The target is Psb28, a photosystem II reaction center protein from Anthocerotibacteraceae.

Target sequence: MVATIQFVAGINEEAKDIKIRGFRNSPRKTAIFSFETPRARNTANKIERMRLSDEEGSLDVTDVRAQFLNGEFAGVECVYEMLTEPEFERFMRFMERYAEANGLEFGRQ

Starting nanobody, numbered sequentially along the chain: EVQLVESGGGLVQAGGSLRLSCVASGITDDLENMAWYRQPPGNERDWVATIFEDWFLYADSVKGRFTVSRDNAKNTLYLQMNSLEPEDTATYYCWDDDNEIWGQGTLVTVSS

Predicted complex (target, then binder):
């Protein structure tokens, strides 16, 4: 199963940027996804969650922030909080599969 | 106290290369969560690249051209920038995610 990011079932999205942040003395991690022009165009200001899916199943991200500039849609930012090491490891397996499927430069040194 | 000092910026012609350095001082041993950002003139600060533990990730605009690396012996984060374009003109900032601090920035100007 190809790893995908979707706002609307069946419509694949491509993130403009993906950032990962860690926190000192904590297993907590945060991944921040930015989308400039979501393919789910007619519902961009009503996007309620981002679904990350691969062969292991789906991860739902509900912290979704639509951005507007001068009353017009400018993008979407999604914030995925991971509180434990197993959650982060699961997410990183998704990221490896997603990057491979989409030609992104993501990896391990 | 932790401080980050960027260096290596300058004027370069399109197609050229630069290597930026970010030296951390006052650290404990936590150069594992670092990133580069850039702020083009008159614009917002944009994410460029992240090194997180053994992982790396690049913004789409710089993939294949920029490489982030770390030298733990020198407490230094590097950004190797190749095939520079005028659109890469910006002040480049180092960010330490663990301590939530910014460096002062180093200016990169790419002329056509």
């Amino acid at each position: 199963m190809v790893a995908t990011i979707q706002f609307v079932a069946g419509i694949n999205e491509e993130a403009k940027d993906i950032k990962i942040r860690g926190f000192r003395n904590s297993p907590r991690k945060t991944a921040i996804f930015s989308f400039e022009t979501p393919r789910a165009r007619n519902t961009a200001n009503k996007i309620e969650r981002m679904r990350l899916s691969d062969e292991e199943g789906s991860l739902d991200v509900t912290d979704v922030r639509a951005q507007f500039l001068n009353g017009e849609f400018a993008g979407v930012e999604c914030v995925y909080e991971m509180l434990t090491e197993p959650e982060f490891e699961r997410f990183m397996r998704f990221m490896e599969r997603y990057a491979e499927a989409n030609g992104l430069e993501f990896g391990r040194q | 106290e932790v401080q980050l000092v960027e260096s290596g910026g300058g004027l370069v012609q399109a197609g050229g290369s630069l290597r930026l350095s970010c030296v951390a001082s006052g650290i404990t041993d936590d150069l594992e969560n670092m990133a580069w950002y850039r702020q083009p003139p008159g614009n917002e600060r944009d994410w460029v690249a992240t090194i997180f533990e053994d992982w790396f990730l690049y913004a789409d605009s710089v993939k294949g051209r920029f490489t982030v690396s770390r030298d733990n012996a020198k407490n230094t984060l590097y950004l190797q920038m190749n095939s520079l374009e005028p659109e890469d003109t910006a002040t480049y900032y180092c960010w330490d995610d663990d301590n939530e601090i910014w460096g002062q920035g180093t200016l990169v100007t790419v002329s056509s």

All structures and mutation effects described here come from computational prediction, and none has been measured.

The first variant, E53Q in the binder's CDR2, reduces predicted binding. E53 only grazes the target's K29, and with glutamine the model cannot place the nanobody with confidence. Glutamine is nearly the same size but uncharged, so attraction to the lysine may matter more than the light contact suggests.

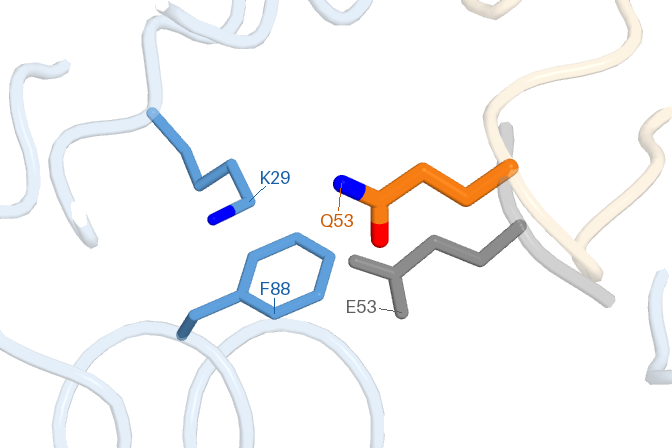
The site of E53Q with target residues K29 and F88, drawn as in all close-ups with the old side chain gray, the new one orange and the target blue. Dashes in these pictures mark polar contacts in a single prediction; the text counts only contacts that most of the models share.

Y58L, also in CDR2, improves predicted binding and becomes the best design so far. The tyrosine rests against the target's E105. Leucine keeps that contact and adds a backbone-to-backbone hydrogen bond with the same residue. E105 lies in a strand, and the smaller side chain may let the two main chains come close enough to pair.

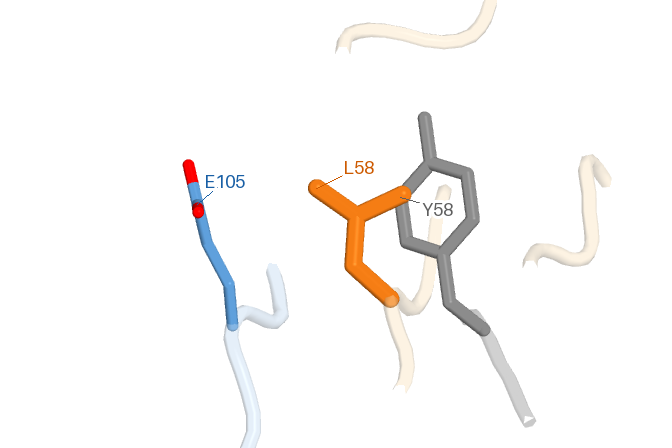
Y58L beside the target's E105.

With I51N+D98Q, predicted binding falls. In the binder, I51 of CDR2 just brushes the target's Q109, and D98 of CDR3 has no consistent contact. The variant has no reliable docked position, and these sparse contacts do not explain why. Losing a hydrophobic side chain or a negative charge could be responsible, but the two cannot be separated.

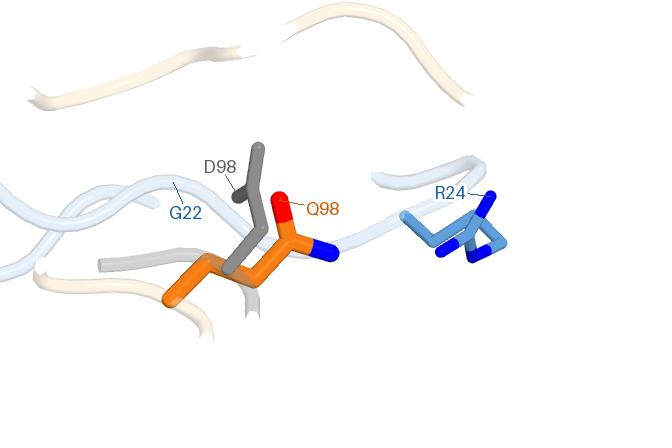
The D98Q mutation of I51N+D98Q, with target residues G22 and R24.

E53R lowers predicted binding. In the best design so far, the binder's E53 forms a salt bridge with the target's K29, whereas arginine puts a positive charge next to that lysine. Since both neutralizing and reversing the charge are unfavorable, this position appears to want an acid.

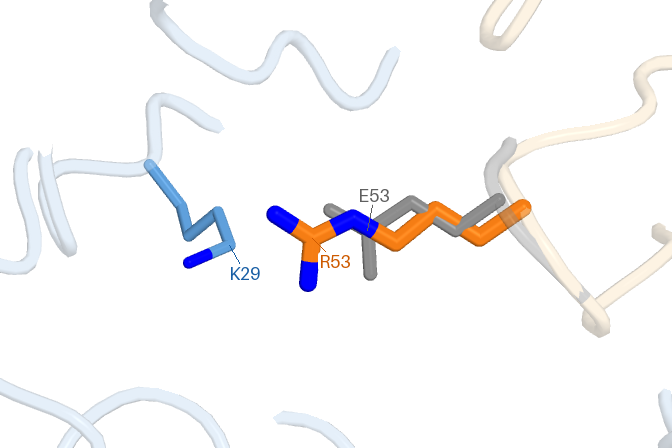
E53R next to the target's K29.

Predicted binding is reduced by W55Y in CDR2. The tryptophan lies against the target's helix residue M92 and strand residues F106, G107 and R108. With tyrosine, no dependable complex emerges. In this sequence context, the smaller ring may cover that largely hydrophobic patch too poorly to hold the loop in place.

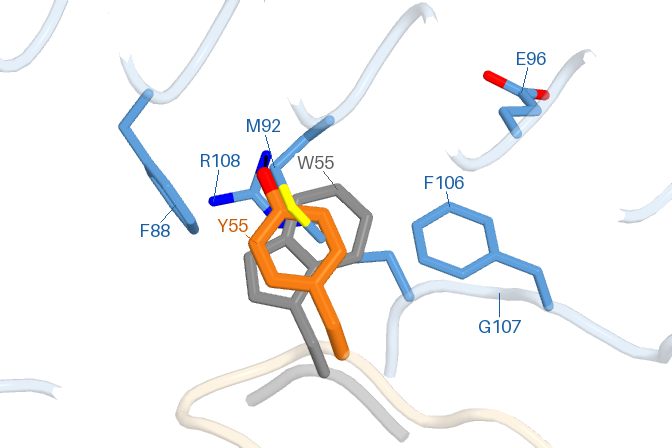
W55Y among target residues F88, M92, E96 and F106 to R108.

F52L leaves predicted binding about the same. The CDR2 phenylalanine touches the target's I20, R21, G22, K29 and F88, and leucine retains I20, K29 and F88. The binder's D54 also stops packing against the target's R108. The hydrophobic contact that remains seems sufficient without an aromatic ring, but there is no gain, and F52 stays.

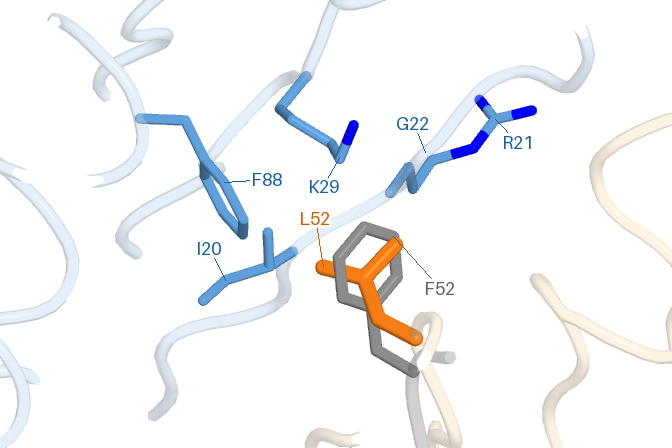
F52L with target residues I20, R21, G22, K29 and F88.

D54Y, in CDR2, weakens predicted binding. The aspartate lies along the target's R108 and forms a salt bridge with it, while its backbone hydrogen-bonds to the backbone of the target's Q109. The tyrosine variant cannot be docked with any certainty. A bulky, neutral ring is probably a poor substitute for a short acid beside this arginine.

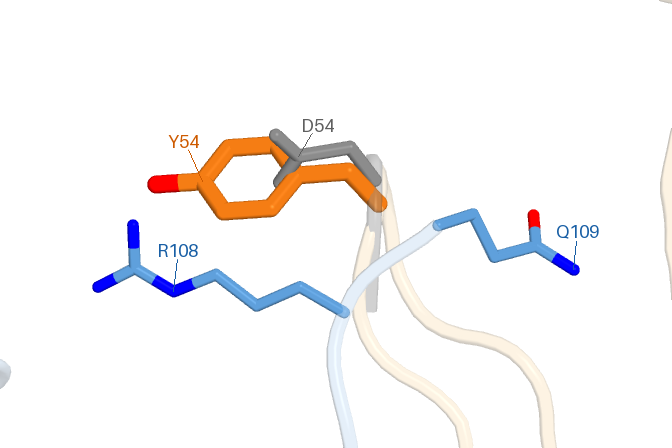
D54Y beside the target's R108 and Q109.

For F52Y, predicted binding goes down. The mutation adds only a hydroxyl to the ring that sits among the target's I20, R21, G22, K29 and F88, yet the modelled binding position becomes uncertain. Given that leucine is tolerated, the site may lack either room or a hydrogen-bonding partner for a polar tip.

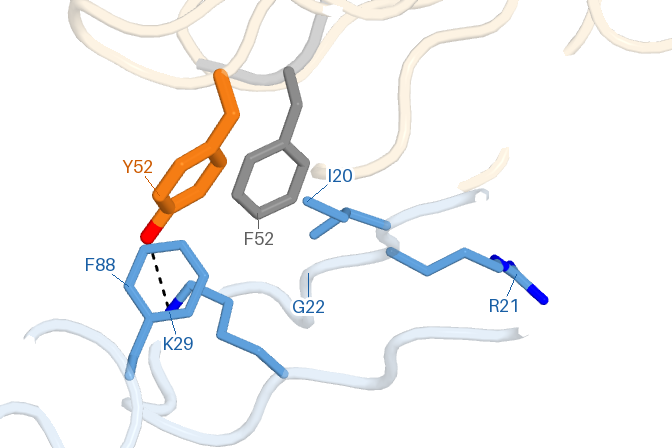
F52Y with target residues I20 to G22, K29 and F88.

W55Y+D97I improves predicted binding, and both mutations are carried forward. Like the tryptophan, the binder's Y55 contacts the target's M92, F106 and R108; it gives up G107 but reaches F88 and hydrogen-bonds to R108. In CDR3, D97 had a salt bridge with the target's R21, whereas I97 leans on the target's K19 and hydrogen-bonds to R21 through its backbone. The binder's D98 takes over the salt bridge, its T50 gains a hydrogen bond to the backbone of the target's I18, and its F52 loses contact with R21.

Because W55Y alone is unfavorable in the same background, D97I makes the difference, perhaps by letting CDR3 settle differently along the target's K19 to R21 strand. D97I is not tested alone, so whether tyrosine is now better than tryptophan remains open.

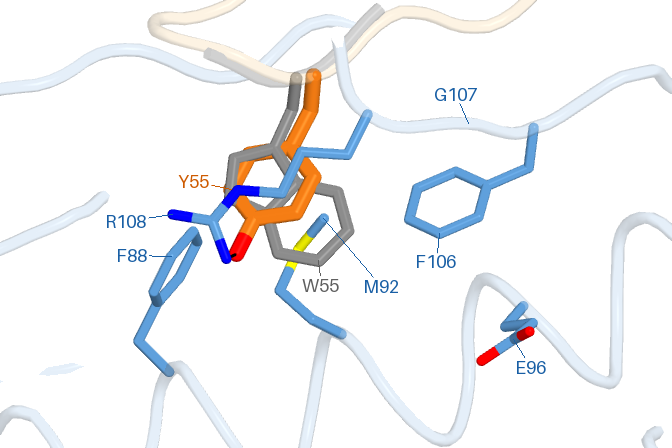
The W55Y mutation of W55Y+D97I, with target residues F88, M92, E96 and F106 to R108.

D98E reduces predicted binding despite keeping the charge. The binder's D98 forms a salt bridge with the target's R21, but glutamate makes only a hydrogen bond to it through the backbone. The extra methylene probably carries the carboxylate out of position.

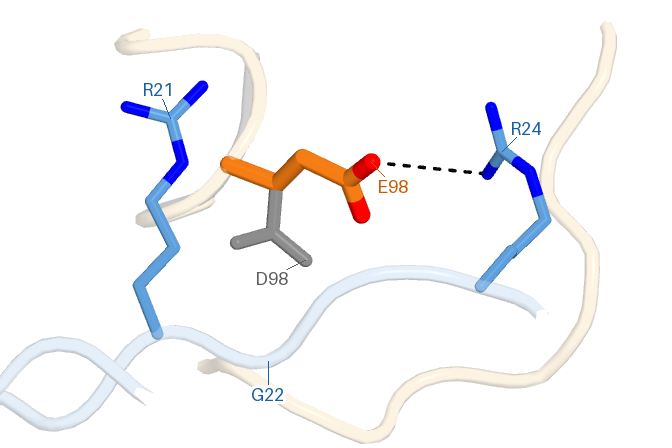
D98E near target residues R21, G22 and R24.

D54Q+F56N causes a large drop in predicted binding. The binder's D54 pairs with the target's R108 and Q109, while its F56 lies along the target's E105 to Q109 and shares a backbone hydrogen bond with G107. With both replaced, the model finds no convincing arrangement. Altering these CDR2 residues together may undo the pairing with the target strand, though neither can be blamed individually.

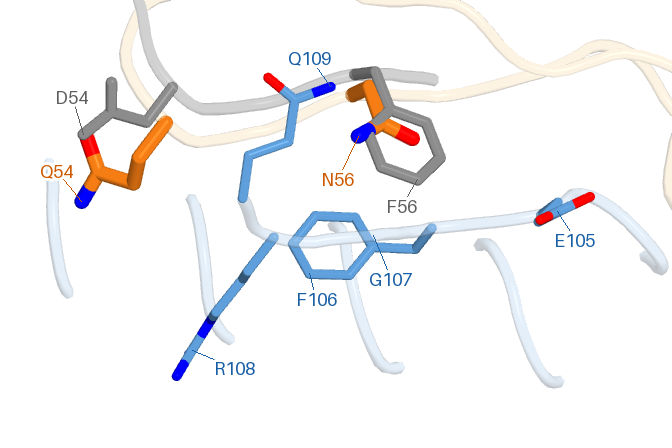
D54Q+F56N along target residues E105 to Q109.

Predicted binding is essentially unchanged by F56T. Threonine gives up the ring's packing along the target's E105 to Q109 but preserves the backbone hydrogen bond to G107. The salt bridges from the binder's D54 to the target's R108 and from its D98 to the target's R21 also disappear, so neither is indispensable in every context. Main-chain pairing may be what counts at position 56, and β-branched threonine suits a strand. The design keeps F56.

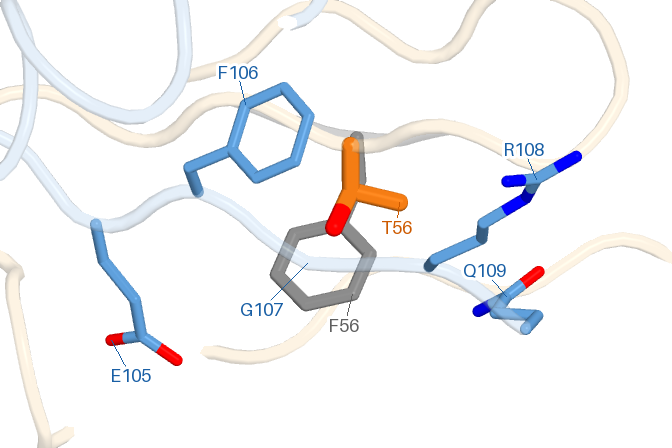
F56T alongside the target's E105 to Q109.

Y55Q sharply reduces predicted binding. The binder's tyrosine nestles against the target's F88, M92 and F106 and hydrogen-bonds to R108; the glutamine variant yields no trustworthy complex. Glutamine can form hydrogen bonds too, which suggests that the broad aromatic surface is what this patch needs.

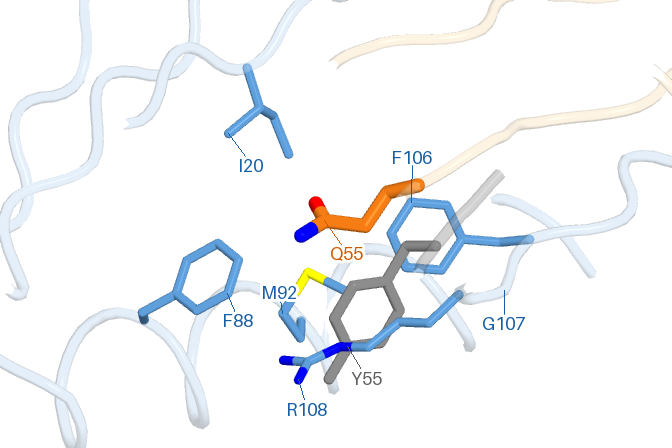
Y55Q among target residues I20, F88, M92 and F106 to R108.

L58Y, which restores the starting residue, greatly reduces predicted binding. The binder's leucine contacts the target's E105 and pairs with its backbone, and with tyrosine the nanobody's placement is no longer clear. This agrees with the earlier gain from Y58L. The starting design does dock with tyrosine, so the mutations adopted since may have made the interface more dependent on leucine.

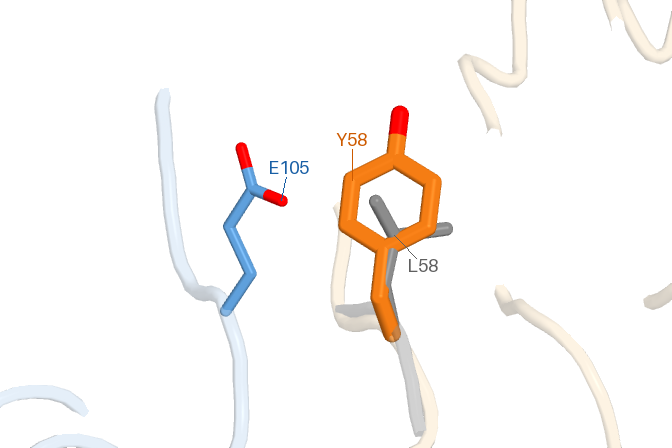
L58Y beside the target's E105, with the variant laid onto the earlier design's pose.

With D54G, predicted binding is lower. Glycine keeps the backbone hydrogen bond to the target's Q109 but has no side chain to lie against R108 or pair with its charge. As F56T loses the same salt bridge at no evident cost, aspartate may also help by shaping the CDR2 turn, which glycine would loosen and tyrosine could distort.

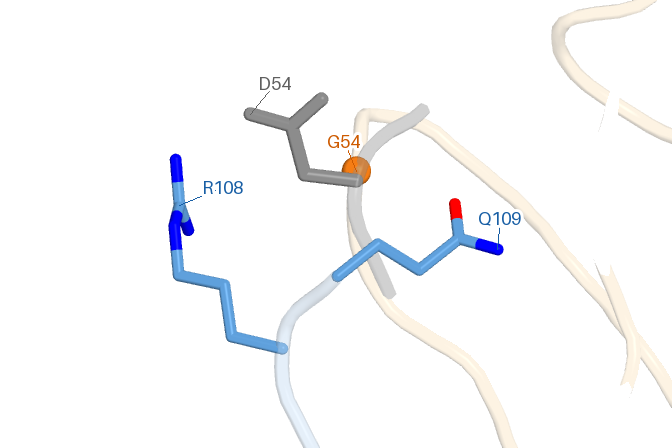
D54G with the target's R108 and Q109.

F56H brings a steep fall in predicted binding. In place of the phenylalanine's contacts along the target's E105 to Q109 and its backbone bond to G107, there is no well-defined complex. Lost packing alone cannot explain this, because threonine is tolerated. Histidine, like asparagine, favors strands less than phenylalanine or threonine does, which may weaken the backbone pairing.

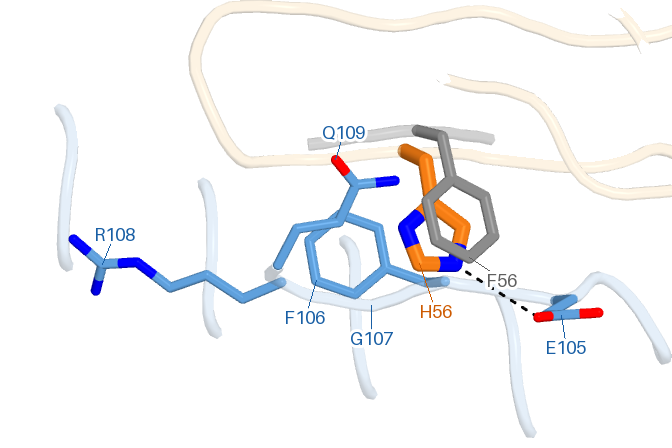
F56H along target residues E105 to Q109.

N33S, in CDR1, greatly improves predicted binding and gives a new best design so far. The asparagine simply rests against the target's R21. Serine keeps that contact and adds a hydrogen bond to the backbone of the target's I20, and the binder's F52 regains its contact with R21. The shorter side chain probably lets the nanobody sit closer to this strand, with the hydroxyl well placed to bond to it.

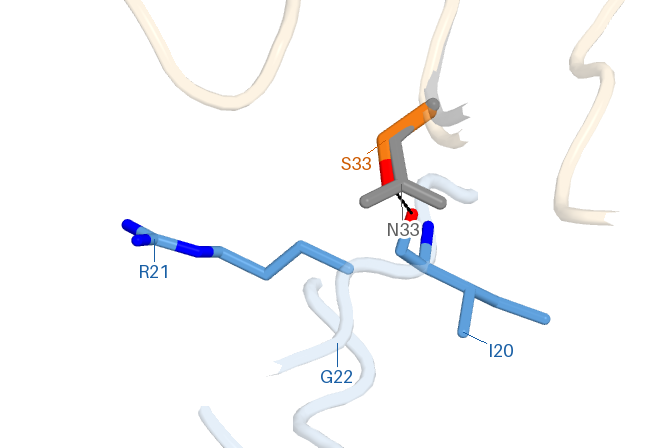
N33S with target residues I20, R21 and G22.

E32D makes no appreciable difference to predicted binding. Neither acid at this CDR1 position has a lasting contact with the target, so shortening the side chain has little to affect. E32 is retained.

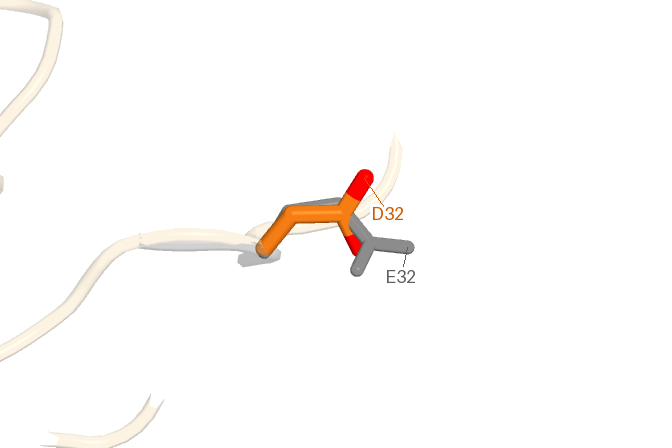
E32D, with no target residue close enough to be drawn.

The best design overall carries N33S+W55Y+Y58L+D97I. Its predicted binding is much improved over the start, and its interface is modelled with confidence.

Final sequence: EVQLVESGGGLVQAGGSLRLSCVASGITDDLESMAWYRQPPGNERDWVATIFEDYFLLADSVKGRFTVSRDNAKNTLYLQMNSLEPEDTATYYCWDIDNEIWGQGTLVTVSS

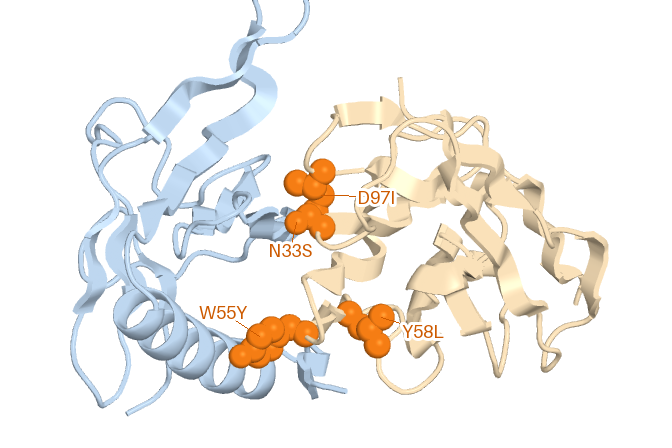
The whole final complex, with the target pale blue, the binder pale orange and the side chains that differ from the start as orange spheres.

The predictions favor a binder whose CDR2 runs along the target's E105 to Q109, with backbone hydrogen bonds from binder positions 58, 56 and 54. Leucine is preferred to tyrosine at 58, phenylalanine or threonine suits 56, and aspartate is the best residue tried at 54, beside the target's R108. Binder position 55 needs an aromatic ring against the target's F88, M92 and F106, with tyrosine favored only in the company of I97. Position 52 takes a nonpolar side chain, phenylalanine or leucine, near the target's I20 and F88.

Along the target's I18 to R21 strand, the predictions favor a small serine at binder position 33 to reach the backbone, and isoleucine at 97 against K19. Acids suit the nearby positive charges, with the binder's E53 near the target's K29 and the binder's short D98 facing the target's R21. The changes to avoid are removing or reversing the charge at binder position 53, adding a hydroxyl to the ring at 52, placing glycine or tyrosine at 54, glutamine at 55 or histidine at 56, and lengthening the acid at 98.